Designing a minibinder against a DUF1905 domain-containing protein

A binder for this site has to cover exposed methionine and aromatic side chains while accommodating the charged and polar groups around them. Arginines and lysines border the nonpolar patches, and burying such charges without a partner is costly. The target is a DUF1905 domain-containing protein from Propionibacteriales, and the binder is a helical protein of 72 residues. All structures and binding effects described here are computed, not measured.

Target sequence: MRLRLELEATGANTAGFRIPDEVVGQLGGGRRPKVVVTVGSYTWRSSIANMGGEFWLGVSQANRASAGVAAGETLDLDVELDTAERTVEVPDDLAAELDRDPGARRAWSSWSFTRQKEAARLLTEAKKPETRARRLERVLAELAT

Starting binder: PNLKGYSKKQQRKILQALFIEYLERKIKKYGPGKVDFWELLDDFEEENKVDDLDPSLMGAMFNEYQARIAAA

The predicted pose of the binder on its target:
Amino acid sequence: MRLRLELEATGANTAGFRIPDEVVGQLGGGRRPKVVVTVGSYTWRSSIANMGGEFWLGVSQANRASAGVAAGETLDLDVELDTAERTVEVPDDLAAELDRDPGARRAWSSWSFTRQKEAARLLTEAKKPETRARRLERVLAELAT
Amino acid sequence: PNLKGYSKKQQRKILQALFIEYLERKIKKYGPGKVDFWELLDDFEEENKVDDLDPSLMGAMFNEYQARIAAA
Repeated sequence: MRLRLELEATGANTAGFRIPDEVVGQLGGGRRPKVVVTVGSYTWRSSIANMGGEFWLGVSQANRASAGVAAGETLDLDVELDTAERTVEVPDDLAAELDRDPGARRAWSSWSFTRQKEAARLLTEAKKPETRARRLERVLAELAT
Repeated sequence: PNLKGYSKKQQRKILQALFIEYLERKIKKYGPGKVDFWELLDDFEEENKVDDLDPSLMGAMFNEYQARIAAA
């Protein structure tokens, strides 16, 4: 579904889109729908929550940075139900190491979604190559335990 | 966690306590300014395979805890 909404500042250093009740109903995912959101060229997985009688699609600081958006902007967004099983996109450097080491691959596959997501984010957030290499070494060490 | 044998009311109370423990762990790992409520709630629900938590209550608990540690 395509919408044009203001990204609003919310409490506790958060921001989100207020989603009209009729739009939540049209999505068909109930009152706590899991969604895939696209703004510009950036797509991410999220959810809609009822907060104080209003539905909100919260947008984390990381996703705001990646989408290149800020609170106060009126934005075009595409929102669809997320029916796919959640998976983590593995960064290329980590993927290469997992391909070389079946034990590391098995350990990675045993990690929860959220643990995998946090490790991937640790790598992609590194600004310097030496920082990224050090963080990769840490992730590989955790996989070896 | 294994919540079998608890009433729905008891299960919700246990999950609320676990949510605060989860928040505390994330604050220790990343710092208080680096923990996003929306991501925390989504991640907690995924880890515990639950979808019936009250987001307004969880948000109030999140804000209260963060305010308490900011005052300490």

The starting binder serves as the first lead, and each candidate is built from the current lead and compared with it.

The first candidate carries p.Asp36Thr, in the loop before binder helix 2, where the aspartate rests against target Ser60. The change is predicted to be strongly deleterious. No reliable binding pose emerges, so the cause is uncertain, but the carboxylate may help organize this junction.

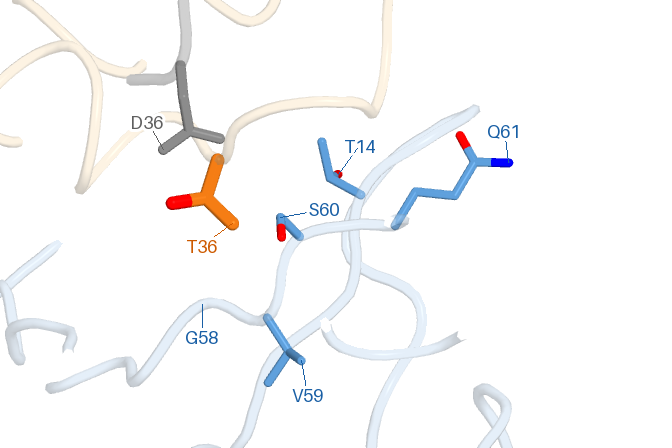
The p.Asp36Thr change, with the old side chain gray, the new one orange and target residues, including Ser60 and Gln61, blue. Throughout, dashed lines are the polar contacts of just the one model drawn; the text goes by what most predictions agree on, which may be fewer bonds.

The change p.Glu47Asp shortens a helix 2 side chain that hydrogen-bonds to target Ser112 and Thr114. This candidate is predicted to bind better and becomes the current lead. Asp47 retains the Thr114 contact and bonds to the backbone of target Phe113 and Thr114. These residues begin a helix, whose exposed amide groups the shorter carboxylate probably meets at a better distance.

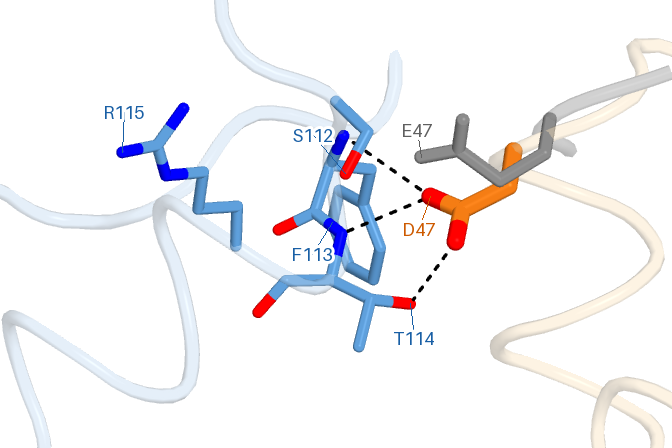
The p.Glu47Asp change beside target Ser112, Phe113 and Thr114.

Next, p.Phe37Trp enlarges a helix 2 ring that lies against target Met51. The modelled interaction gets weaker, and the lead is unchanged. Trp37 still touches that methionine, but binder Trp38 loses contact with target Thr14, suggesting that in this setting the larger ring disturbs its neighbor.

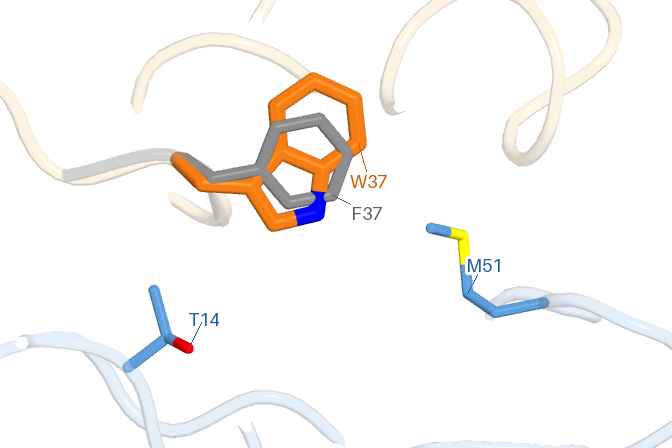
The p.Phe37Trp change with target Thr14 and Met51.

Binder Tyr22, in helix 1, and Asp47 both hydrogen-bond to target Thr114, and one candidate replaces them together through p.Tyr22Gln and p.Asp47Gly. The pair is predicted to be roughly neutral and is not adopted. Neither new residue keeps a lasting contact, but the binder shifts and the backbone of its first loop bonds to target Asn13 and Gln61, which may offset the losses.

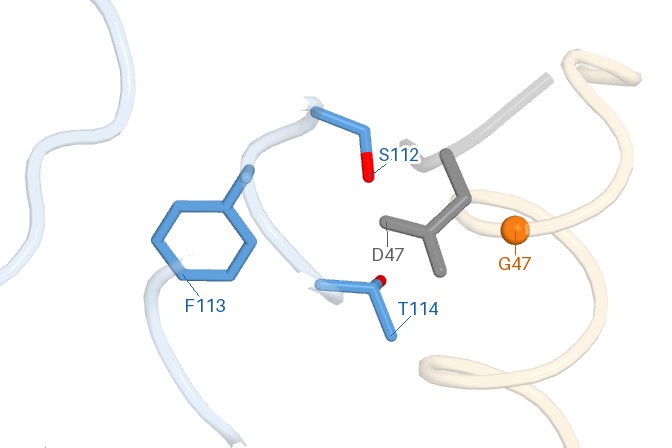
The p.Asp47Gly change near target Ser112, Phe113 and Thr114.

With p.Glu46Arg, the charge is reversed on a helix 2 residue that pairs with target Lys34 and leans on target Phe113. A large predicted loss follows, and the change is discarded. The binder can no longer be placed with confidence; repulsion from target Lys34 and Arg86 is a plausible cause.

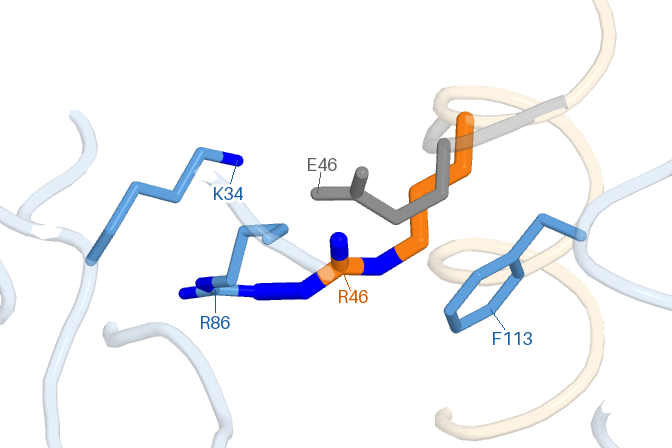
The p.Glu46Arg change among target Lys34, Arg86 and Phe113.

The same salt-bridging glutamate becomes aromatic in p.Glu46Tyr. This candidate is predicted to bind worse, so the lead stands. Tyr46 lies against target Arg86 and Phe113 and bonds to the Arg86 backbone, but the salt bridge is gone, and binder Asp36, Phe37 and Trp38 all give up contacts. Accommodating the bulky ring may unseat the other end of the helix.

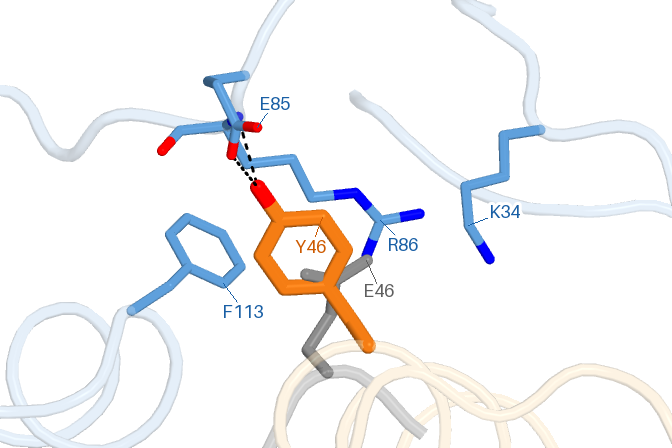
The p.Glu46Tyr change with target Lys34, Arg86 and Phe113.

Another candidate combines p.Glu39Trp in helix 2 with p.Gly59Phe in helix 3. The glutamate forms salt bridges with target Lys117 and Arg121, while the glycine has no regular partner. The combination is predicted to be very harmful and is dropped. Phe59 reaches target Met51, but Trp39 only grazes target Ser60 and Arg121, and binder Phe37 and Trp38 lose contacts. Lost charge pairing could contribute, though the two changes cannot be separated.

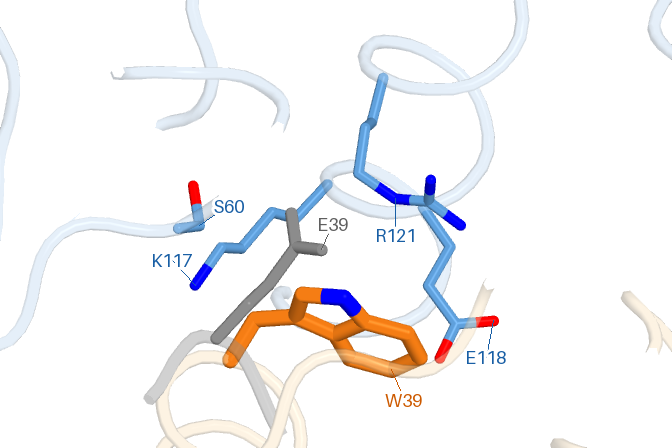
The p.Glu39Trp change near target Ser60, Lys117 and Arg121.

Alone, p.Glu39His puts a mostly uncharged ring in place of that partner of target Lys117 and Arg121. The modelled interaction gets much weaker, and Glu39 stays. There is no dependable pose to inspect, but the result suggests that these basic residues favor an acid opposite them.

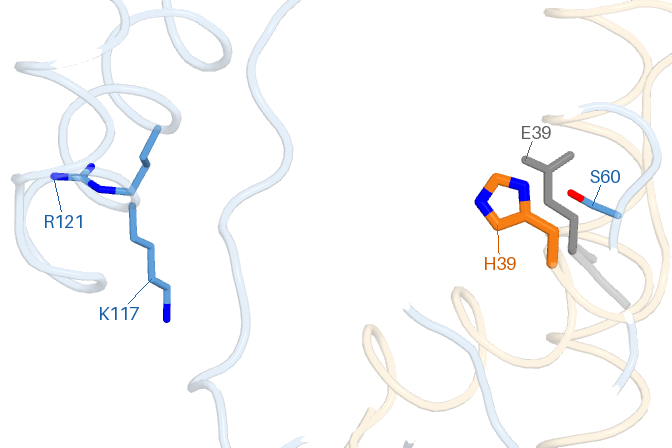
The p.Glu39His change with target Ser60, Lys117 and Arg121.

The changes p.Asp36Leu and p.Phe37Leu come together. In the current lead, Asp36 touches target Ser60, bonds to the target Gln61 backbone and pairs with target Arg64, while Phe37 covers target Met51. The result is a predicted loss, and neither is kept. The binder moves, leaving Leu36 just brushing Ser60 and Leu37 without a stable partner. Leucine offers neither polar bonds nor a flat aromatic face, and either lack could matter.

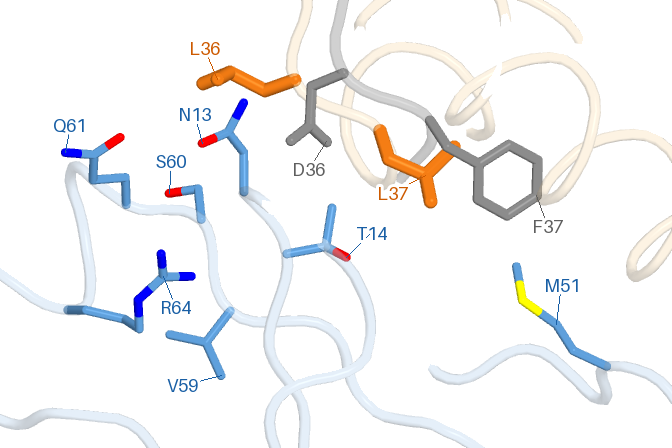
The p.Asp36Leu and p.Phe37Leu changes with target Met51, Ser60, Gln61 and Arg64.

In p.Glu46Leu, an aliphatic side chain replaces the acid that contacts target Lys34 and Phe113. The change is predicted to be beneficial and joins Asp47 in the lead. Leu46 nestles against target Phe113 and Arg86, and the binder's first loop gains backbone bonds to target Asn13 and Gln61, although helix 3 loses some contact. Given the arginine and tyrosine results, this spot seems to favor a moderately sized nonpolar group, even over a salt bridge.

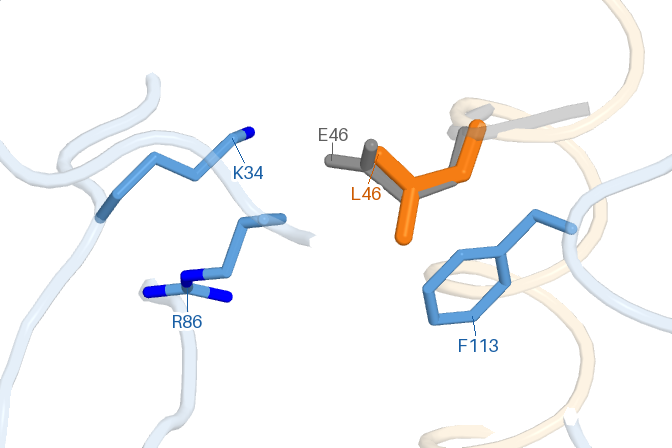
The p.Glu46Leu change beside target Lys34, Arg86 and Phe113.

The change p.Asp51Asn neutralizes a residue in the loop after helix 2 that only skims target Arg32. The candidate is predicted to bind far worse and is set aside. Asn51 makes no persistent contact, and distant binder Asp36 loses its salt bridge to target Arg64. The local contacts do not explain so large an effect, although longer-range attraction to the basic surface might.

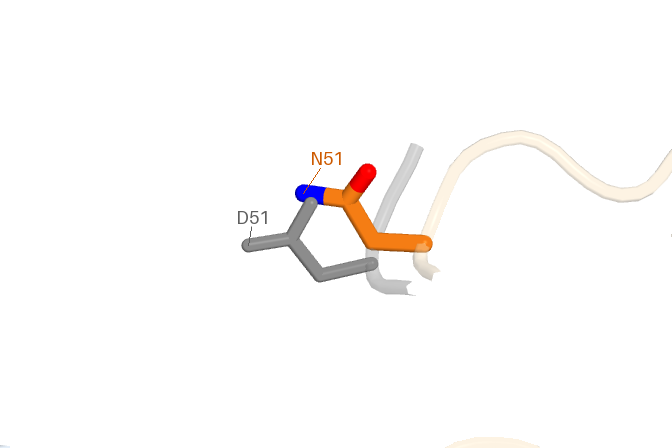
The p.Asp51Asn change, with no target residue close enough to draw.

One candidate pairs p.Val35Trp, where the loop backbone bonds to target Asn13, with p.Pro55His, where helix 3 meets target Asn50. Together they are predicted to be strongly deleterious, leaving the lead as it is. In a shifted pose, Trp35 lies on target Glu118, which loses its polar bonds to binder Lys29 and Tyr30. His55 contacts target Arg32, Ala49 and Asn50. Either larger side chain could be displacing the binder.

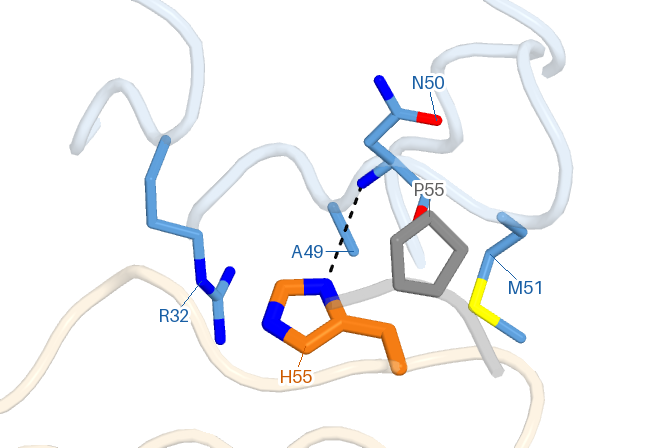
The p.Pro55His change near target Arg32, Ala49 and Asn50, with the old binder laid onto the new pose.

Next, p.Lys26Met replaces a helix 1 salt-bridge partner of target Glu118, while p.Phe37Trp again enlarges the ring on target Met51. The modelled interaction gets stronger, and both changes enter the lead. Met26 hardly reaches Glu118, but binder Arg25 takes over the salt bridge, and Trp37 now spans target Thr14 and Met51. Since Trp37 alone gives a predicted loss in an earlier lead, its value may depend on Met26 or Leu46, or the gain may come from Met26 itself.

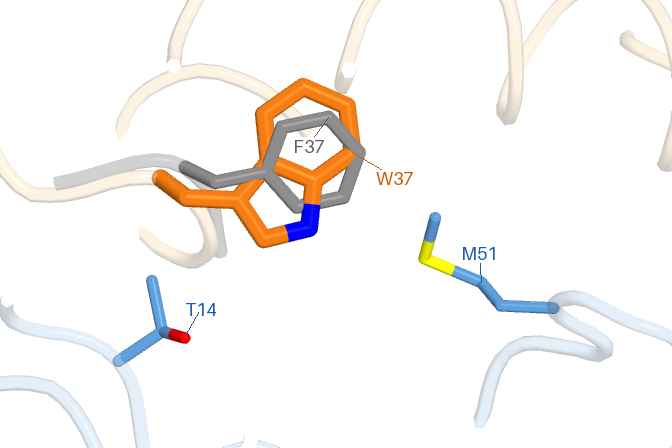
The p.Phe37Trp change in this candidate, beside target Thr14 and Met51.

The changes p.Leu41Gly and p.Asp42Ser trim the middle of helix 2. The leucine lightly touches target Arg32 and Ala49, and the aspartate pairs with Arg32 and hydrogen-bonds to target Ser47. The predicted loss is large, so both original residues remain. Neither replacement holds on to the target. Missing polar bonds and glycine's tendency to loosen helices are both reasonable explanations.

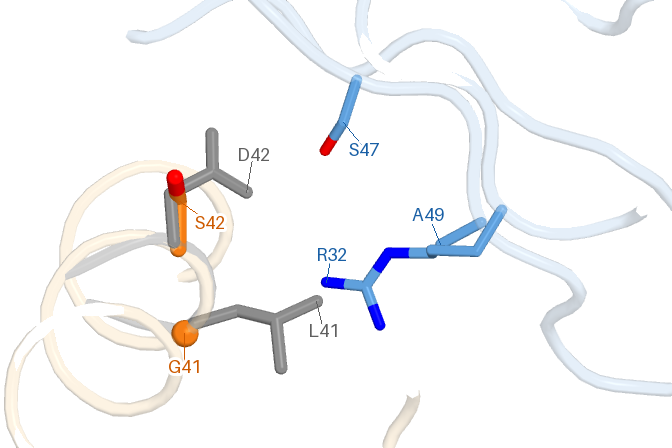
The p.Leu41Gly and p.Asp42Ser changes with target Arg32, Ser47 and Ala49.

In helix 3, p.Met58Tyr and p.Gly59Phe replace residues that make only glancing contact around target Met51. The pair is predicted to be helpful and is carried forward. Tyr58 lies against target Met51 and Arg32 and hydrogen-bonds to the latter, whereas Phe59 merely brushes target Met51 and Gly52. Binder Pro55 also gains a backbone bond to Gly52. The contacts point toward tyrosine, whose ring and hydroxyl suit this mixed surface, but neither change is tested alone.

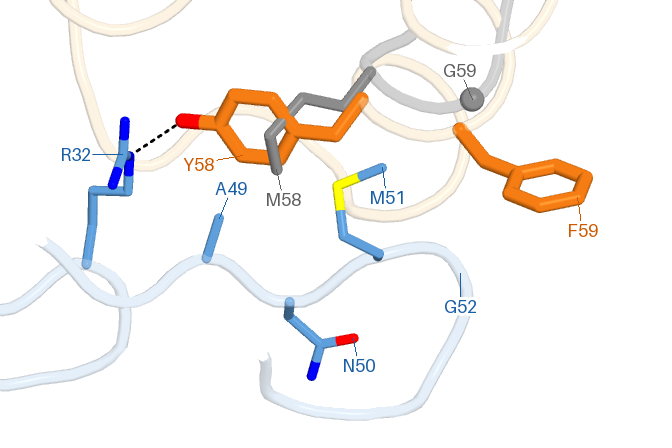
The p.Met58Tyr and p.Gly59Phe changes near target Arg32, Met51 and Gly52.

The change p.Glu39Asp shortens an acid now hydrogen-bonded to target Ser60, and the accompanying p.Phe62Met removes a helix 3 ring from target Thr14 and Met51. This candidate is predicted to bind worse and is not retained. Asp39 scarcely reaches target Ser60 and Lys117, and Met62 keeps only the Met51 contact. Shorter reach, reduced nonpolar coverage or both may be responsible.

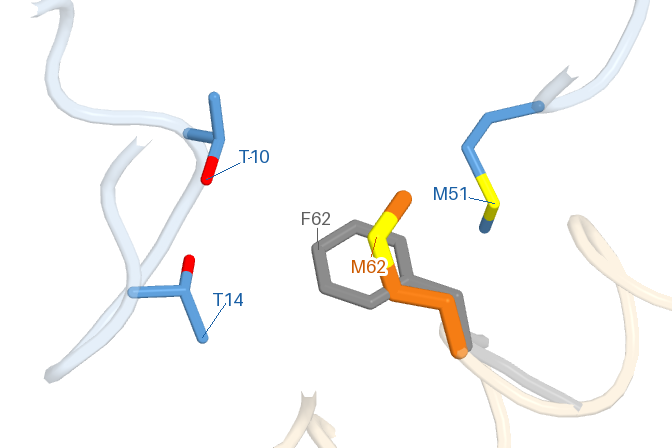
The p.Phe62Met change with target Thr10, Thr14 and Met51.

The best design therefore carries p.Lys26Met, p.Phe37Trp, p.Glu46Leu, p.Glu47Asp, p.Met58Tyr and p.Gly59Phe. It is predicted to bind far better than the starting binder, with a confidently modelled interface.

Final binder: PNLKGYSKKQQRKILQALFIEYLERMIKKYGPGKVDWWELLDDFELDNKVDDLDPSLYFAMFNEYQARIAAA

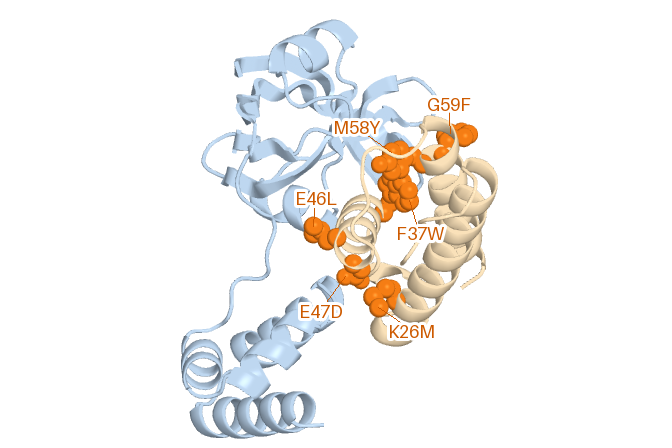
The final complex, with the target pale blue, the binder pale orange and side chains that differ from the start as orange spheres.

The predictions favor an interface centered on binder helix 2, with aromatic residues gathered around target Met51. Binder Trp37 and Trp38 cover this region together with Tyr58 and Phe62 from helix 3, although tryptophan at position 37 is favored only in combination with other changes. The clearest single preferences are leucine at binder position 46, against target Phe113 and Arg86, and aspartate over glutamate at 47, facing the backbone of target Phe113 and Thr114.

Around these contacts, the models favor keeping the binder's acids: Asp36 and Glu39 near target Ser60, Asp42 opposite target Arg32, and Asp51 despite its minimal contact. Binder Lys29 and Tyr30 complete the edge at target Glu118. The predictions argue against neutralizing those acids, placing arginine or tyrosine at binder position 46, trimming positions 41 and 42 together, or adding bulk at both 35 and 55.